The surface covered by the binder was a patchwork of helices and loops, where arginines lay near exposed leucines, histidines and a tyrosine. It belonged to ClpC1, the ATP-binding subunit of the ATP-dependent Clp protease of Posidoniimonas polymericola. All structures and outcomes described here were computed, so each verdict reflects a predicted interface and no affinity was measured.

The target sequence, possibly a single domain of the protein, was: MVKPEKMTDRSRRVLAMAGEEANARGADAVEPQHLLLGLLRDQGLAQCALGNAAGLDYEKYSATLPHPNDQGGPQRELPFSEQSQSALDAAIEELSPLGHNYVGTEHLLLGLARESGGAESLDLASLGTSFSEIRAEVYGILGHDVPQ

The starting design, a minibinder of 94 residues, was: SRERERRRAARVAAVFYRMAVRSGVFEQLPPYLQALIAHLGDQGRAIVGRPVRFEELTPEEREDVEELMRLARAPDLLERLRRLLIGFRKALER

At the outset, the binder's second helix supplied much of the interface. Its A35 rested against target L45 and C48, while H39 lay against target L45, Y102 and L142 and hydrogen-bonded to the tyrosine. Binder D42 formed a salt bridge with target R10, and binder Q43 leaned on Y102. From the fourth helix, I86 met target G143, and R89 bonded to target H144 and the backbone of L142. In the binder's tail, E93 hydrogen-bonded to target H100.

With A38→D, the binder was predicted to hold the target more firmly. The alanine, in the second helix, had only grazed target R10, whereas the aspartate formed a salt bridge with it. Binder D42 gave up its own bridge to that arginine, and binder Q43 gained a hydrogen bond to target Y102. The charge pair had thus moved, and position 38 was perhaps the better place from which to make it. This became the best design so far.

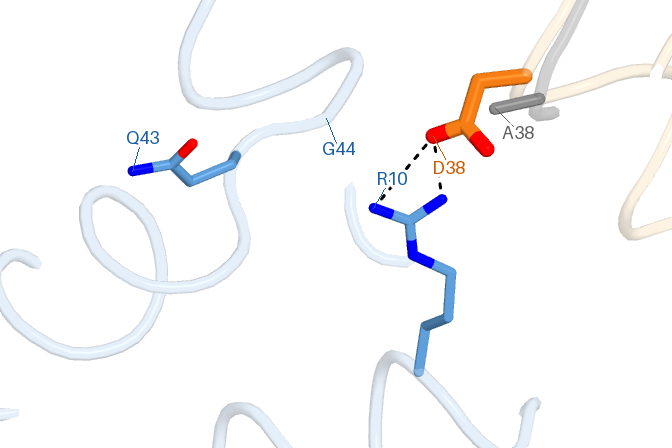
The A38→D swap near target R10, Q43 and G44, with the old side chain in gray, the new one in orange and target residues in blue. These views use one predicted model apiece and draw its polar contacts as dashes; some don't hold up in repeat predictions, and the text doesn't count them.

For the D42→Y variant, binding was expected to be far weaker than in the best design so far. The aspartate had still rested against target R10, but with tyrosine the complex could not be modelled with confidence. A large neutral ring was probably a poor substitute for a compact acid beside an arginine, and D42 was retained.

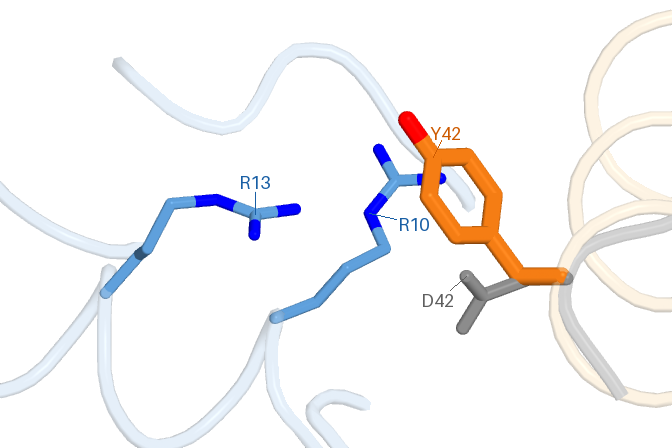
The D42→Y swap, laid onto the earlier design's pose, near target R10 and R13.

On swapping E93→N, predicted binding suffered greatly. The glutamate in the binder's tail had lain against target H100 and hydrogen-bonded to it, and no reliable pose emerged without it. Asparagine can also form hydrogen bonds, but it is shorter and uncharged, which suggested that reach, charge or both mattered here. The swap was discarded.

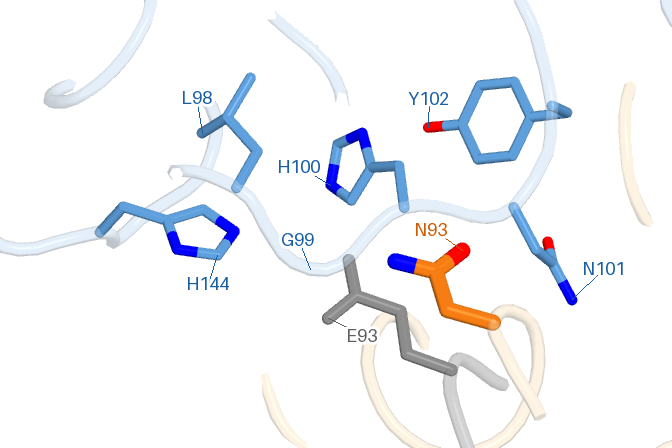
The E93→N swap beside target H100, H144 and neighbouring residues.

With Q43→E, the modelled binder held the target far less firmly. Binder Q43 had hydrogen-bonded to target Y102, and the glutamate variant found no convincing placement. The two side chains are nearly the same shape, so the likely cause was the new negative charge, not far from target E106, or the loss of the amide's hydrogen-bond donor. Glutamine stayed in place.

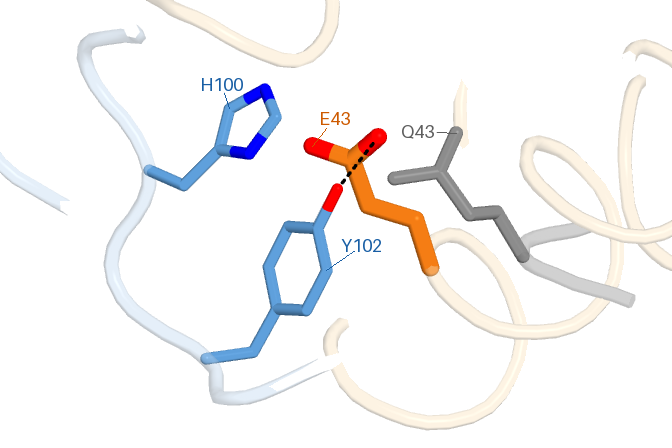
The Q43→E swap near target H100 and Y102.

For Q43→H, the expectation was stronger binding than in the best design so far. In place of glutamine's bond to target Y102, the histidine settled against target T8 and H100 and hydrogen-bonded to E106. Nearby, binder H39 also gained a bond to E106, A35 reached target I141 and L36 reached target L142, although binder I86 lost touch with G143. A ring able to donate a hydrogen bond seemed to suit a site offering both a carboxylate and a surface to lean on. H43 was carried forward with D38.

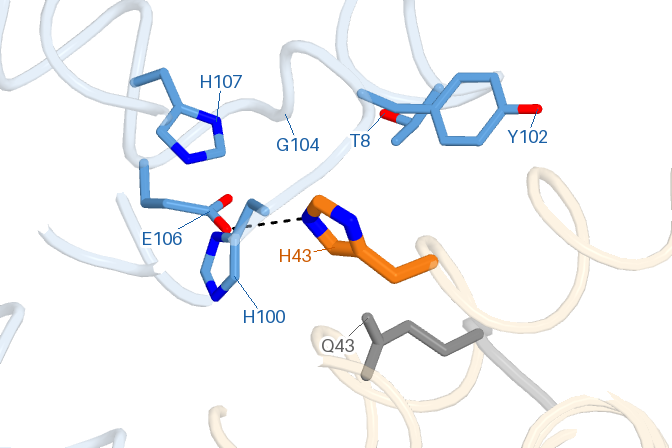
The Q43→H swap among target T8, H100, Y102 and E106.

As for P31→R, computed binding deteriorated sharply. The proline, early in the second helix, had made only glancing contact with target C48, yet the arginine variant could not be placed with confidence. So faint a contact did not explain the result. Proline may have helped define the start of the helix, or arginine may have been too bulky. The swap was dropped.

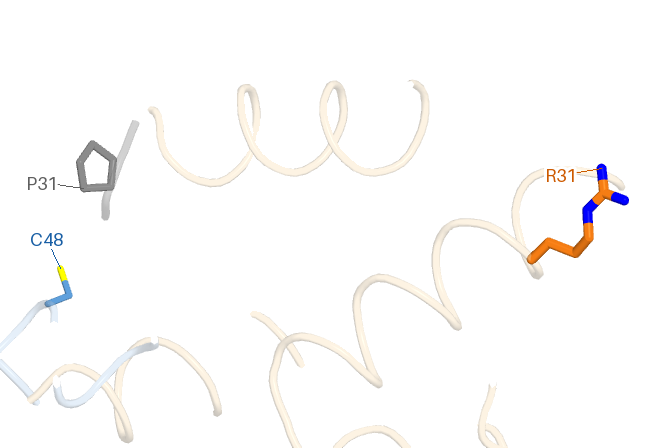
The P31→R swap, laid onto the earlier design's pose, beside target C48.

With D38→Y/H39→F/E93→S, the predicted hold on the target was far weaker. Binder D38 had been paired with target R10, H39 had lain against L45 and L142 while bonding to E106, and E93 had bonded to H100 and H144. No dependable complex was obtained. Tyrosine lacked the charge, phenylalanine the polar ring atoms and serine the reach of the residues they replaced, but the loss could not be assigned to any one swap. None was kept.

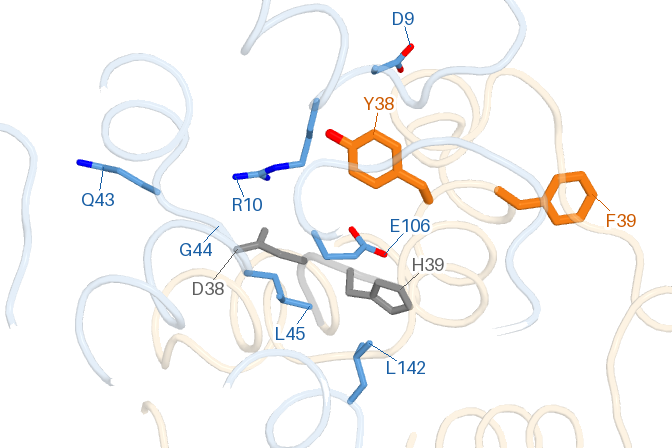
The H39→F and D38→Y swaps, laid onto the earlier design's pose, near target R10, L45, E106 and L142.

The E93→K variant was expected to bind much more weakly than the best design so far. Glutamate had nestled among target G99, H100 and H144, bonding to the histidines. Lysine still touched G99 and bonded to H144 but lost H100, and the backbone of binder A46 lost its bond to target Y102. Since a long basic side chain had fared poorly, as had a short neutral one, this position appeared to favor the carboxylate itself. E93 remained.

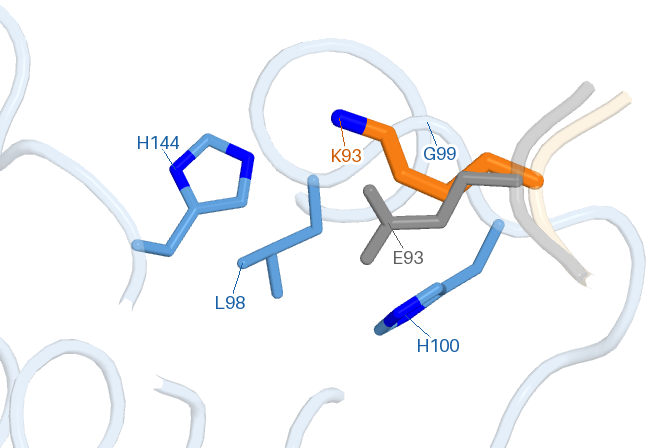
The E93→K swap near target G99, H100 and H144.

On making L36→M/D38→S/E93→L, predicted binding fell steeply. Binder L36 had rested on target L142, D38 had bridged to R10 and E93 had engaged the histidines, but the variant had no trustworthy pose. Methionine preserved hydrophobic character, so the removal of both acids was the more plausible cause, although this design could not separate the effects. It was set aside.

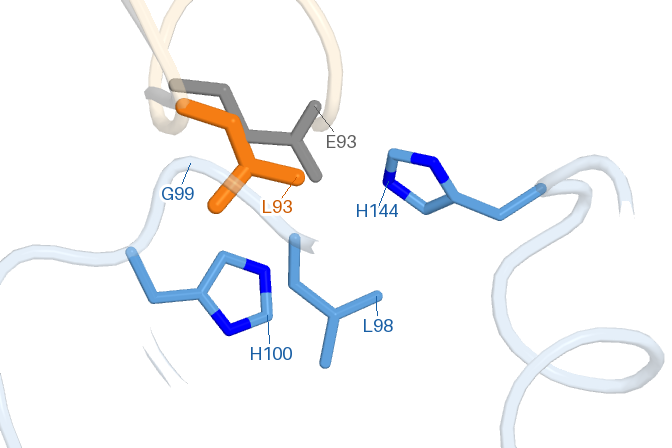
The E93→L swap, laid onto the earlier design's pose, near target G99, H100 and H144.

With D38→A, the binder was computed to hold the target much less firmly. This reversion removed the salt bridge to target R10 and left the binding mode uncertain. Because it was made alone, it supported the value of the aspartate directly, now in a binder carrying H43. D38 was kept.

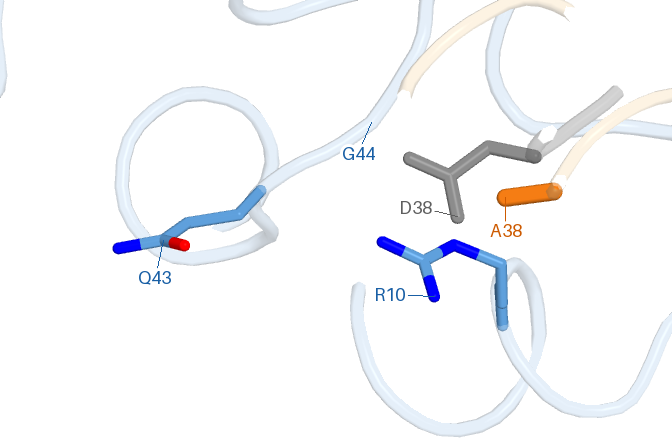
The D38→A swap near target R10, Q43 and G44.

For H43→Q/E63→A/L77→N, binding was expected to be weaker than in the best design so far. Binder positions 63, in the third helix, and 77, in a loop, had no persistent contact with the target before or after. The restored glutamine returned to target Y102, giving up histidine's contacts with T8, H100 and E106. Binder I86 regained G143, but A35 lost target L45, L36 lost L142 and H39 lost its bond to E106. This largely reversed what Q43→H alone had done, pointing to position 43 without excluding the other swaps. The design was not adopted.

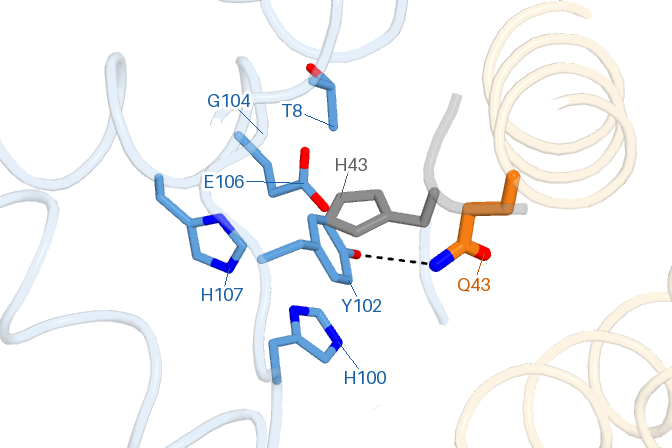
The H43→Q swap among target T8, H100, Y102 and E106.

In the case of Y32→L, modelled binding suffered heavily. The tyrosine, in the second helix, had merely brushed target I141, and leucine made no lasting contact. The binder nevertheless shifted, separating A35 from target I141 and L36 from L142, and breaking the bond from D42 to the backbone of target R10. The aromatic ring may have helped seat the helix in a way its own contact did not reveal. Y32 was retained.

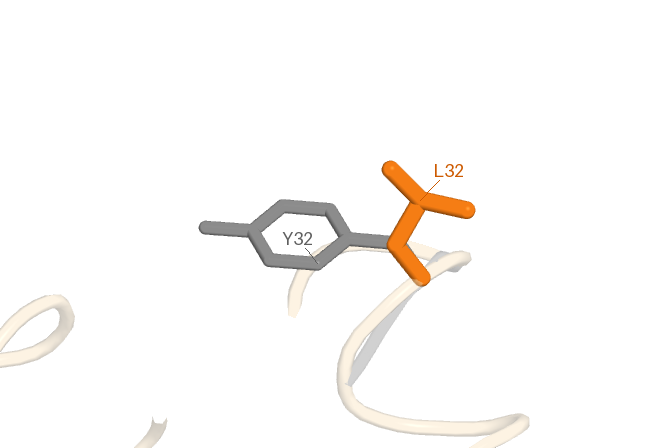
The Y32→L swap, with the old binder laid onto the new pose and no target residue close enough to be drawn.

With E5→R/I47→E/L78→Q, the predicted hold on the target became firmer. Binder positions 5 and 78, in the first and fourth helices, made no regular contact with the target in either form. Isoleucine 47 had lain against target Y102, and glutamate kept that contact while adding a hydrogen bond, chemistry well suited to a ring bearing a hydroxyl. Binder R94 gained a backbone-to-backbone bond with target G99 and a bond to N101. Meanwhile, the bonds from binder A46 to Y102, R89 to H144 and E93 to H100 disappeared. E47 was the only new residue at the interface, but its contribution was not isolated, and all three swaps passed into the best design so far.

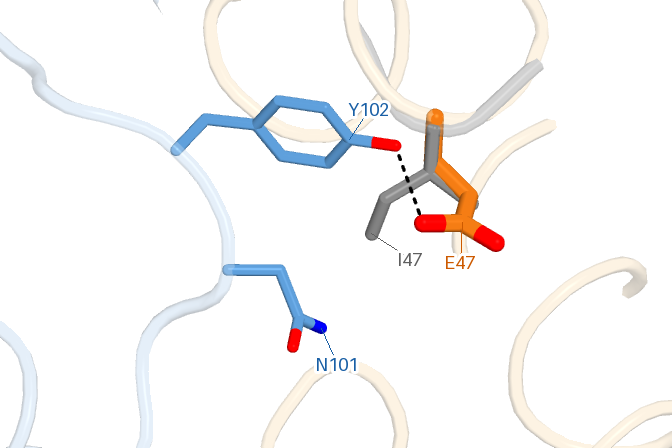
The I47→E swap beside target N101 and Y102.

For the L36→K/D42→E/E47→A variant, the expectation was much weaker binding. Binder L36 had covered target L142, D42 had hydrogen-bonded to T8 and the backbone of R10, and E47 had bonded to Y102. The variant yielded no credible arrangement. Lysine put a charge at a hydrophobic contact, glutamate lengthened a closely fitted acid, and alanine removed a hydrogen-bonding group. Any of these could have contributed, and all were discarded.

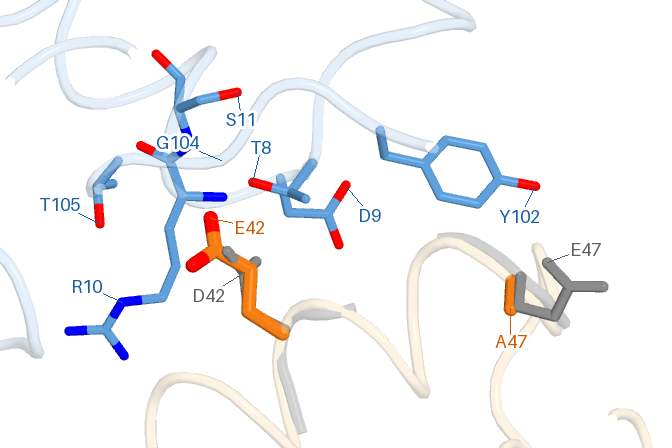
The D42→E and E47→A swaps, laid onto the earlier design's pose, near target T8, R10 and Y102.

On introducing L36→Y/E47→M/E93→S, computed binding worsened markedly. Tyrosine extended leucine's contact with target L142 to include I141. Methionine, however, only skimmed target N101 and Y102, losing glutamate's hydrogen bond, and serine just reached L98 and G99, losing H144. The backbone of binder L92 gained a bond to N101, but A35 lost I141, H43 lost Y102 and R89 lost its bond to the backbone of G143. Broader hydrophobic contact apparently did not offset these losses, though the swaps were not separable. None was carried forward.

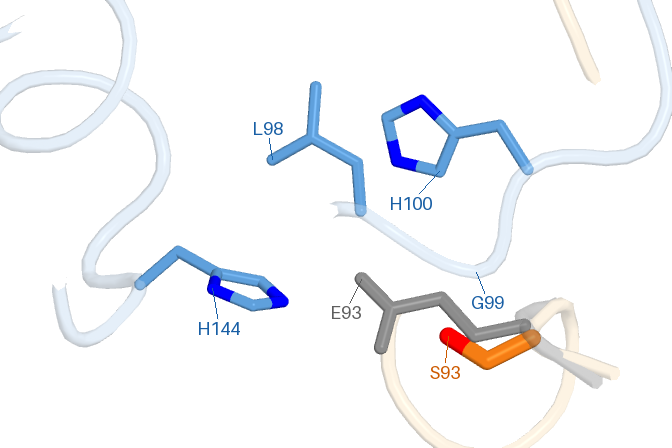
The E93→S swap near target L98, G99, H100 and H144.

The best design overall carried E5→R/A38→D/Q43→H/I47→E/L78→Q. It was predicted to bind far better than the starting design, and its interface was modelled with confidence.

Its sequence was: SRERRRRRAARVAAVFYRMAVRSGVFEQLPPYLQALIDHLGDHGRAEVGRPVRFEELTPEEREDVEELMRLARAPDLQERLRRLLIGFRKALER

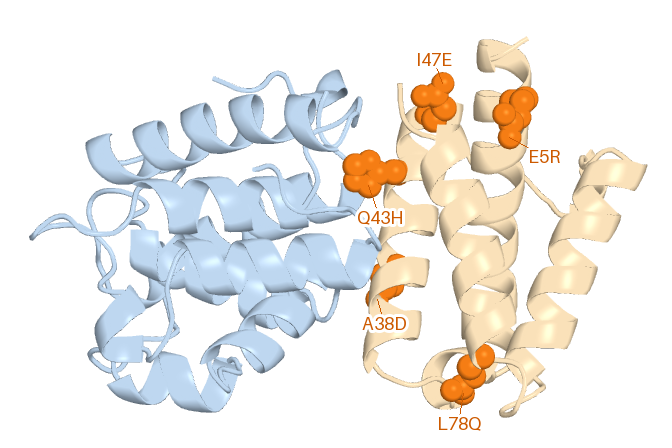
The whole final complex, with the target in pale blue, the binder in pale orange and the side chains that differ from the start as orange spheres.

Taken together, the predictions favored a second helix that matched each part of the target's surface in turn. Binder A35 and L36 covered the hydrophobic patch of target L45, C48, I141 and L142, with H39 bordering it and bonding to E106. Target R10 called for an acid at binder position 38, with the compact D42 bonding to its backbone and to T8. At binder position 43, histidine directed toward target E106 was preferred to glutamine and, even more, to glutamate. Binder R45 paired with target D9, though close to the like charge of R13, and E47 offered target Y102 both contact and a hydrogen bond; neither was tested alone. At the binder's far end, R89 and R94 bonded to the target's backbone, and glutamate at position 93, beside target H144, was present in every favored design. The predictions argued against removing the acids at 38 or 93, placing a bulky ring at 42 or an acid at 43, and assuming that P31 or Y32 could be freely replaced because they made so little contact.